# Shaping a nanobody against a bacterial recombinase domain-containing protein

A tryptophan sits in a short loop of the target, just past a helix bearing tyrosine, proline, leucine and alanine side chains. This patch belongs to a recombinase domain-containing protein from Gammaproteobacteria, and our binder is a 125-residue nanobody. Every structure and every effect on binding described here comes from computation, with no experiment behind it.

Target: MTRTEHQQHRQHVLNLVYPLVKAGWKIPSYQKAVNYLNAKEIRTARGNPWTRKRLFRFLQNAGYSGLWGLKQLDIAPEIASK

Starting nanobody: QVQLVESGGGSVQAGGSLRLSCAASGTTGLILWMGWFRQAPGKEREGVAALDSVLGDTYYADSVKGRFTVSLDNAKNTVYLQMNSLKPEDTALYYCAARVLYFEGGYIRAEEDYWGQGTQVTVSA

Co-folded model of the target and the binder:
């Protein structure tokens, strides 16, 4: 996976998770978010199924304080350029 | 441009039932949620019920739990509010609302809220 493909993949994951936390009146659990991603057959960049730990780390590495952090945003999240 | 059109309001005696409908048109983005809000004279608008279009979860204000049911007909892009065991306190102007995300070039570019004009519900003692 090229650097550009990796950034596009990370952004695609954010585009799926951000609506999850914004669509409801309450923040979904990590397990519910993981189940959603896996049911849609969206994998990690390395091709693995999501776990609560992997999703938490993904959000942390993207610069967010978990699902709670995404809920607090006023603007849609974007993967920072590196 | 999204347009929301409510129908089904009216007058009913306490204990009665009504079913509200809200038809959505002009949707070119991702609907995050559709829901119902209400406003009685002299009061602030409050959330009544909503349906999460992403996970399919439903949400209710404590004052309506067990009496109201929100549902969605995807084929018609129509959300419903079934209101049972109505009380005079349910008297209000009921609004349909939706939040829509718009994507461009693989990024979320806009979040917009849309509101219907409202339909009156009046519950007599």

Numbering runs sequentially along each chain, with no antibody scheme. Each round changes the template, meaning the best design so far, and is judged against it.

Round 1. What do D52E, V54T, L55Y and F103W do together? In the binder's CDR2, Asp52 touches target Ala23, Val54 meets Pro19, Leu20, Ala23 and Tyr36, and Leu55 meets Leu20, Lys32 and Tyr36. CDR3's Phe103 rests on target Asn15. Result: the variant is far less likely to bind, by the model, and has no reliable placement. Added bulk or polarity could be responsible, but no change can be singled out.

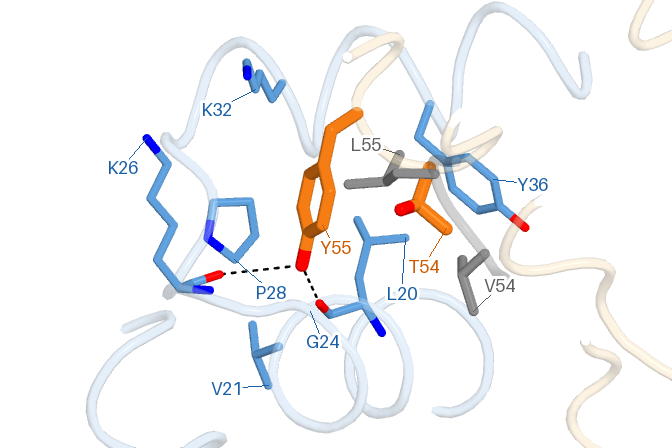
L55Y and V54T near target Leu20, Lys32 and Tyr36, with old side chains gray, new ones orange and target residues blue. In every panel, a dashed line is a polar contact in that particular model; only those that persist from model to model count as bonds in the text.

Round 2. How about L32I, D52N, Y59R and E111D? The binder's Leu32, in CDR1, touches target Pro19 and Ala23, and Asp52 also touches Ala23. CDR2's Tyr59 lies against target Gly24 and Trp25, while CDR3's Glu111 hydrogen-bonds to target Tyr18. Result: the set is expected to hurt. The binding geometry is too uncertain to say why.

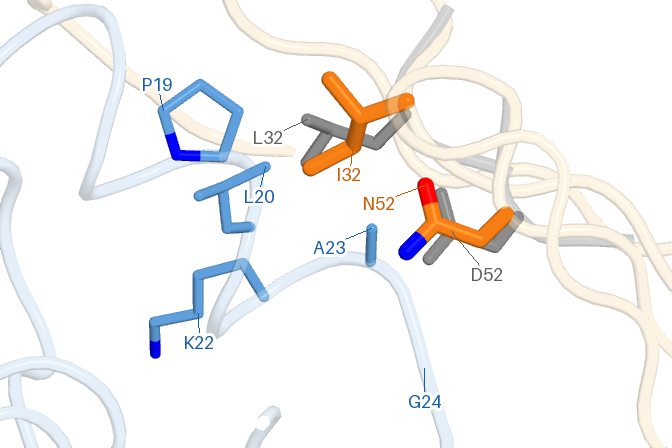
L32I and D52N beside target Pro19, Lys22 and Ala23.

Round 3. What happens with V54I? The binder's Val54 sits among target Pro19, Leu20, Ala23 and Tyr36. Result: the model makes this design more likely to bind, and it becomes the template. Ile54 keeps the same neighbors, so its extra carbon probably fills this hydrophobic patch more snugly.

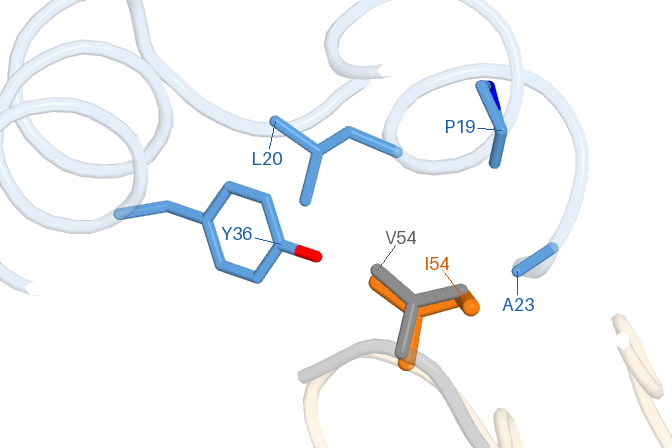
V54I among target Pro19, Leu20, Ala23 and Tyr36.

Round 4. And I54Q, which puts an amide where Ile54 meets that same patch? Result: this is expected to hurt. Gln54 hydrogen-bonds to target Tyr36 and still touches Leu20, but loses Pro19 and Ala23. Binder Leu32 picks up target Lys22. The new bond apparently cannot repay the lost nonpolar contact.

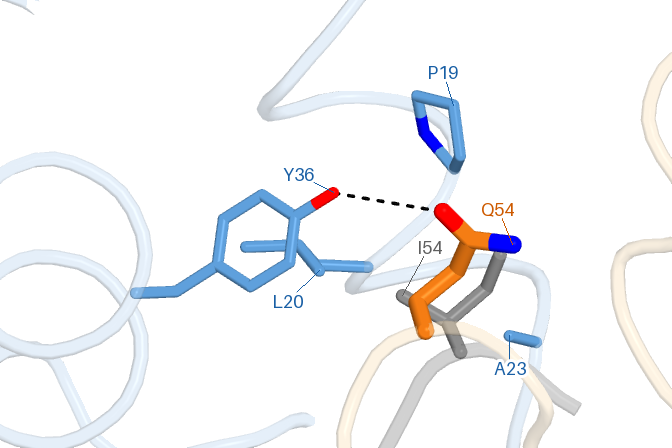
I54Q with target Pro19, Leu20, Ala23 and Tyr36.

Round 5. What does I108V do in CDR3? The binder's Ile108 nestles against target Asn15, Tyr18 and Ala76. Result: binding becomes far less likely, by the model, with no dependable pose. The missing carbon may be needed to bridge the target's helix and the loop holding Ala76.

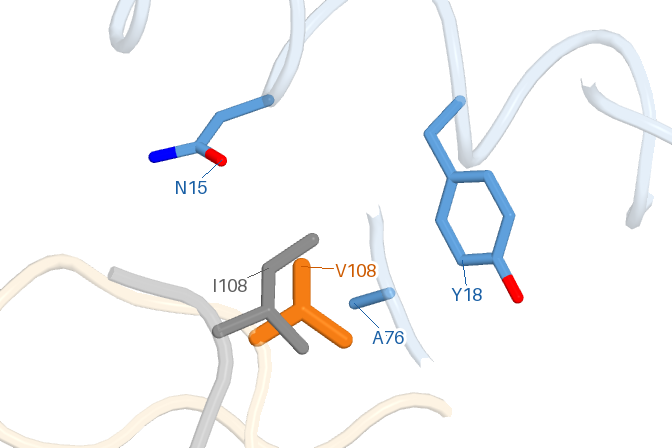
I108V near target Asn15, Tyr18 and Ala76.

Round 6. How do L30M, L32G, D52I and Y59V fare? In the binder, Leu30 and Leu32 touch target Pro19, Leu32 and Asp52 touch Ala23, and Tyr59 covers Gly24 and Trp25. Result: they are expected to hurt badly, and the nanobody cannot be placed with confidence. Shrinking positions 32 and 59 plausibly removes useful surface, though any of the changes could contribute.

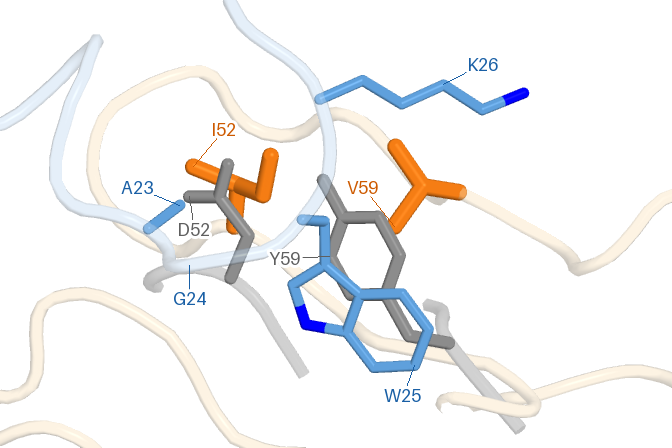
D52I and Y59V by target Ala23, Gly24, Trp25 and Lys26.

Round 7. What follows from Y107D? The binder's Tyr107, in CDR3, leans on target Gln11 and Glu78. Result: by the model, the design is much less likely to bind. No trustworthy pose emerges, but aspartate would remove the ring and bring negative charge near Glu78, a likely source of repulsion.

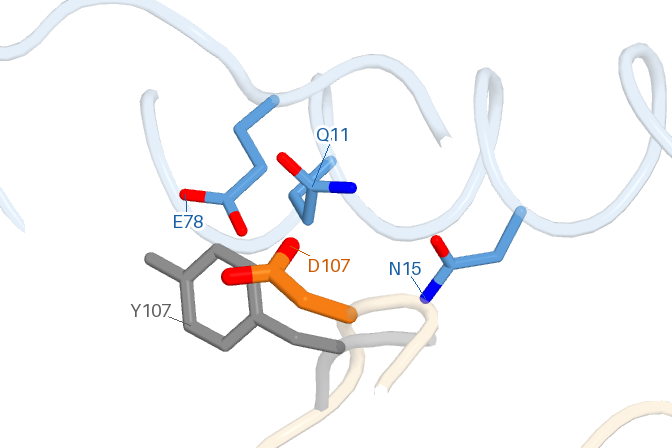
Y107D laid onto the template's pose, near target Gln11, Asn15 and Glu78.

Round 8. What about L55F, Y59H, G106Q and Y107F? Binder Leu55 touches target Leu20 and Tyr36, and Tyr59 touches Gly24 and Trp25. In CDR3, Gly106 makes a backbone hydrogen bond to target Asn15, and Tyr107 meets Gln11 and Glu78. Result: the combination is expected to hurt greatly. With the pose uncertain, the cause stays open.

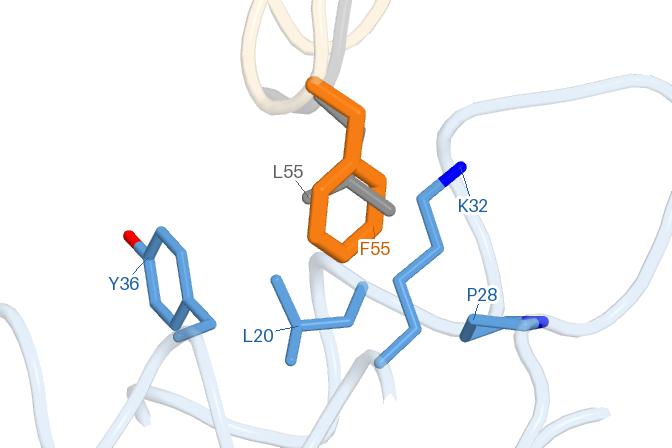
L55F near target Leu20, Pro28, Lys32 and Tyr36.

Round 9. Does branching matter in L101I? CDR3's Leu101 touches target Pro19 in this template. Result: the design is about as likely to bind as before, by the model, so the template stays. Ile101 also touches Pro19, suggesting that either shape serves at this size.

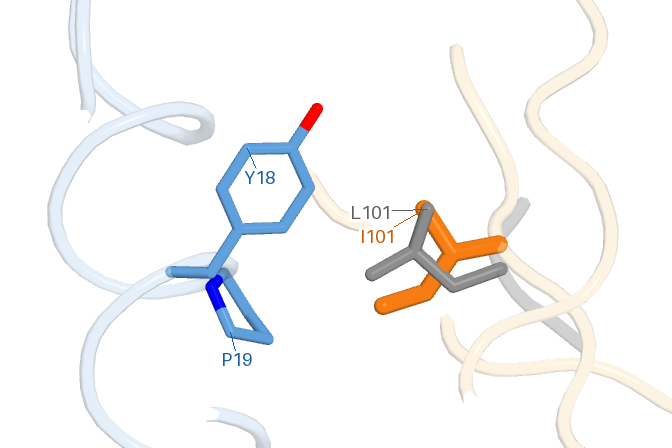
L101I next to target Tyr18 and Pro19.

Round 10. What does D52N do alone? The binder's Asp52 rests against target Ala23. Result: it is expected to help, and joins Ile54 in the template. Asn52 keeps that contact, while binder Leu32 gains target Lys22 and binder Trp33 gains target Trp25. A neutral amide probably costs less to bury beside alanine than a charge does. Round 2's setback therefore seems to lie with the accompanying changes or their combination.

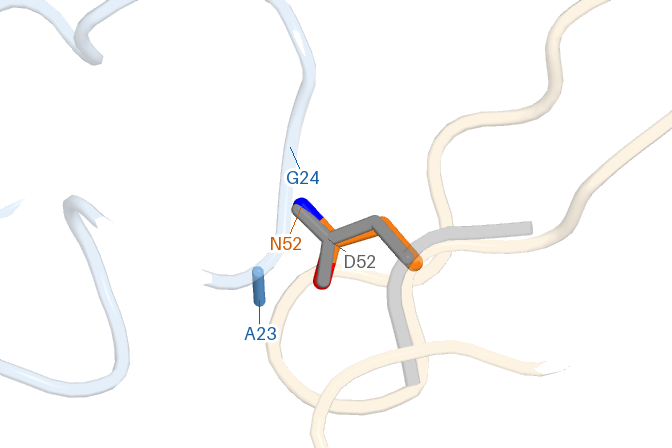
D52N beside target Ala23 and Gly24.

Round 11. Where do N52Y, L101Y, Y107H and E111Q lead? Binder Asn52 touches target Ala23, Leu101 now meets Tyr18 and Pro19, Tyr107 meets Gln11 and Glu78, and Glu111 hydrogen-bonds to Tyr18. Result: the model finds binding much less likely and settles on no convincing arrangement. The new tyrosines may crowd the helix, but their effects cannot be separated from the rest.

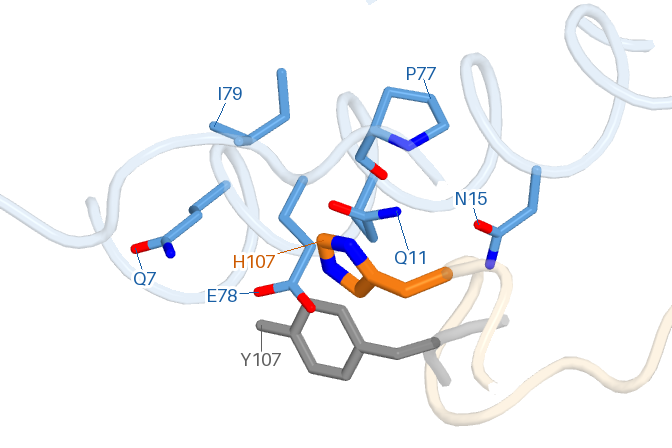
Y107H laid onto the template's pose, near target Gln11, Asn15 and Glu78.

Round 12. What about L101V, a shorter side chain where Leu101 meets target Tyr18 and Pro19? Result: it is expected to hurt substantially. Val101 makes no consistent contact with the target. Binder Ile108 trades target Asn15 for Pro19, and Trp33 loses Trp25, although Tyr59 picks up Gly24 and Lys26. Since isoleucine was tolerated, valine is probably just too small.

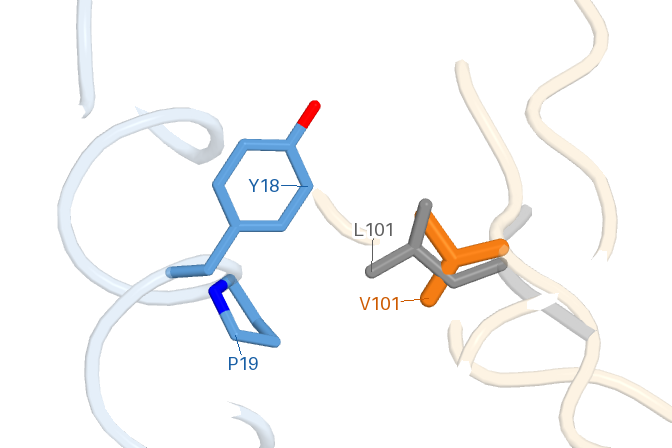
L101V by target Tyr18 and Pro19.

Round 13. What does the charge reversal E112K do? CDR3's Glu112 has no lasting contact with the target. Result: it is expected to make little difference, and is not kept. Lys112 also stays clear, which probably explains the indifference.

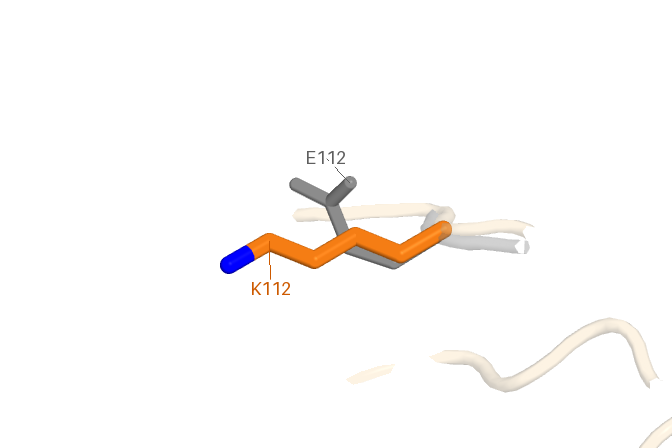
E112K, with no target residue close enough to draw.

Round 14. How does G106I fare? The binder's Gly106 hydrogen-bonds through its backbone to target Asn15. Result: the variant is less likely to bind, by the model. Ile106 keeps the bond and adds target Gln8 and Gln11, while binder Leu55 gains Tyr36. These contacts do not explain the decline; perhaps the loop favors glycine's backbone freedom.

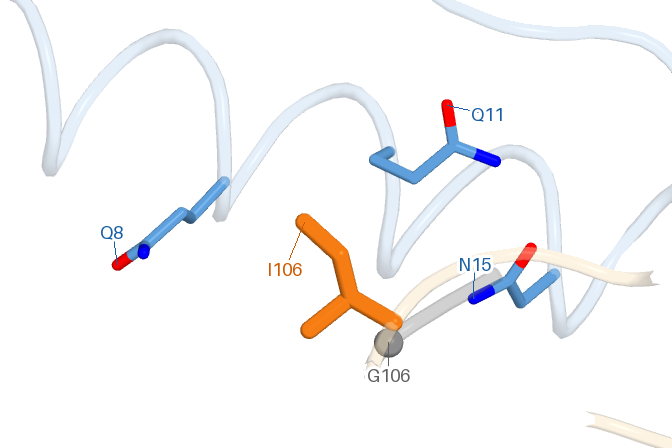
G106I near target Gln8, Gln11 and Asn15.

Round 15. What comes of N52Q, lengthening the amide that touches target Ala23? Result: the change is expected to hurt severely. Gln52 still reaches Ala23, but binder Ile54 no longer does. The longer side chain seems to unsettle its neighbor, so size matters here along with charge.

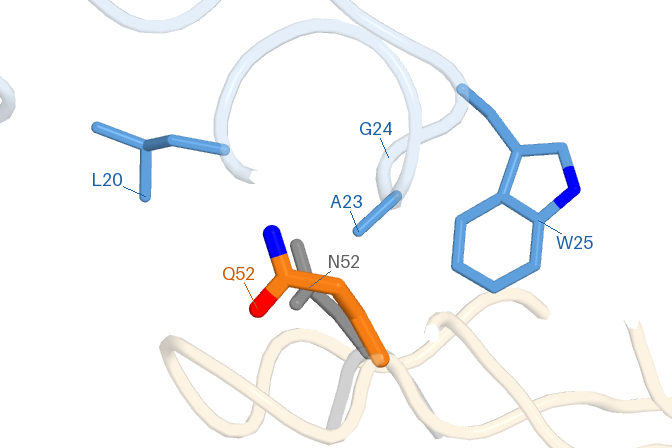
N52Q among target Leu20, Ala23, Gly24 and Trp25.

Round 16. How do S53L, L101I, E111L and E112K combine? Binder Ser53, in CDR2, and Glu112 make no regular target contact. Leu101 meets target Tyr18 and Pro19, and Glu111 hydrogen-bonds to Tyr18. Result: this design is more likely to bind, by the model, and all four changes enter the template. Leu111 gives up the hydrogen bond and lies against Tyr18 and Lys22, Ile101 keeps leucine's partners, and Leu53 and Lys112 stay off the target. Elsewhere, framework Phe37 gains target Trp25, Leu55 gains Tyr36 and Tyr59 gains Lys26. Binder Leu30 loses Pro19, and Arg109 loses its salt bridge to Glu78. L101I and E112K were each neutral alone, making Leu111's nonpolar contact a plausible contributor, but neither it nor S53L was tested separately.

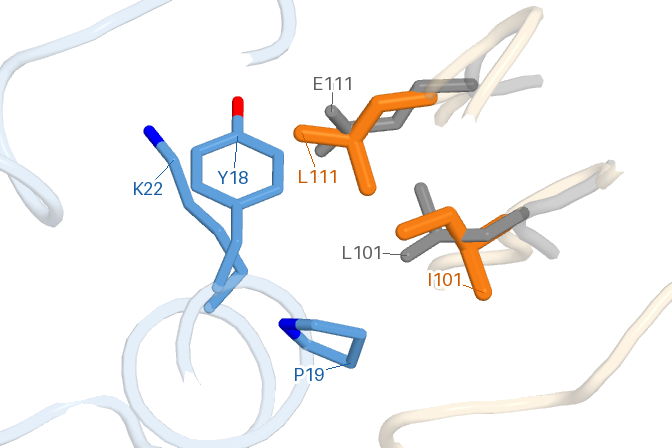
L101I and E111L with target Tyr18, Pro19 and Lys22.

Round 17. What happens with A50S, Y59F, Y107R and I108R? In the binder's CDR2, Ala50 touches target Trp25, and Tyr59 touches Trp25 and Lys26. Tyr107 meets target Gln11 and Glu78, and Ile108 meets Asn15, Tyr18 and Ala76. Result: the set is expected to hurt considerably. Ser50 and Phe59 keep their partners, but Arg107 only grazes Glu78 and Arg108 shifts to target Ile75. Binder Ile101 loses Pro19, and Gly106 loses its bond to Asn15. New hydrogen bonds, from binder Asn52 and Arg109 to the backbone of target Ala23 and Ala76 respectively, apparently fail to compensate. A displaced CDR3 is the likely problem, though no change is isolated.

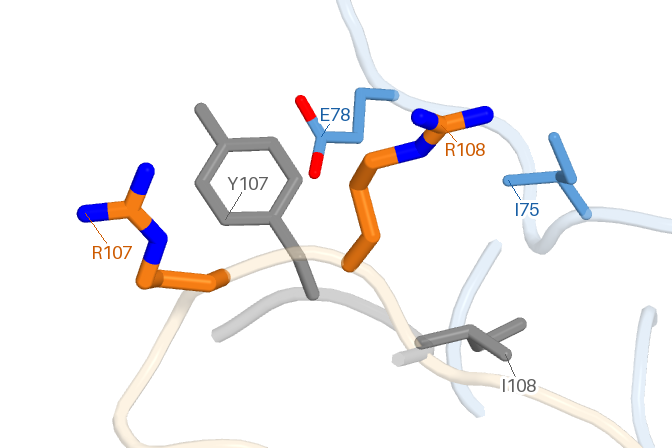
I108R and Y107R near target Ile75 and Glu78, with the old binder laid onto the new pose.

The best design comes from round 16 and carries D52N, S53L, V54I, L101I, E111L and E112K. By the model it is far more likely to bind than the starting nanobody, with moderate confidence in the predicted interface.

Final nanobody: QVQLVESGGGSVQAGGSLRLSCAASGTTGLILWMGWFRQAPGKEREGVAALNLILGDTYYADSVKGRFTVSLDNAKNTVYLQMNSLKPEDTALYYCAARVIYFEGGYIRALKDYWGQGTQVTVSA

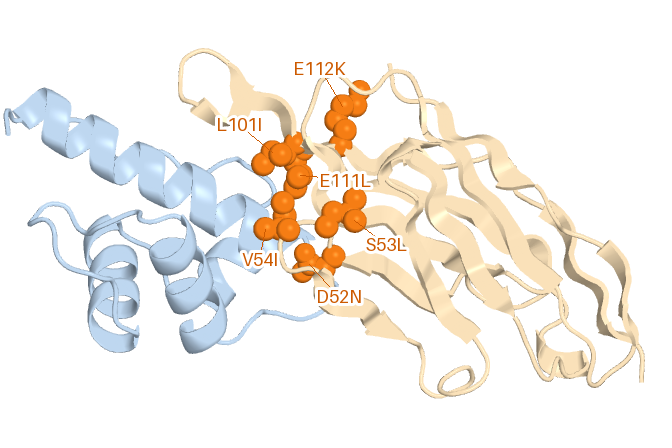
The final complex, with the target pale blue, the binder pale orange and side chains that differ from the start as orange spheres.

So what does this target want? The predictions favor well-fitted hydrophobic side chains along its helix: isoleucine at binder position 54 against Leu20, Ala23 and Tyr36, leucine or isoleucine at 101 against Tyr18 and Pro19, and isoleucine at 108 against Asn15, Tyr18 and Ala76. They also favor a short, neutral asparagine at 52, glycine at 106 and tyrosine at 107 beside Gln11 and Glu78.

Other features have less direct support. Binder Trp33, Phe37, Ala50 and Tyr59 surround target Trp25, Leu32 and Leu55 extend the nonpolar surface, and Asp57 forms a salt bridge with target Lys32. Leu111 and Arg99 meet target Lys22, the arginine bonding to its backbone despite their like charges.

The predictions argue against valine at 101 or 108, glutamine at 52 or 54, isoleucine at 106 and aspartate at 107. On this surface, an extra contact or hydrogen bond seems to count for less than a side chain of the right size.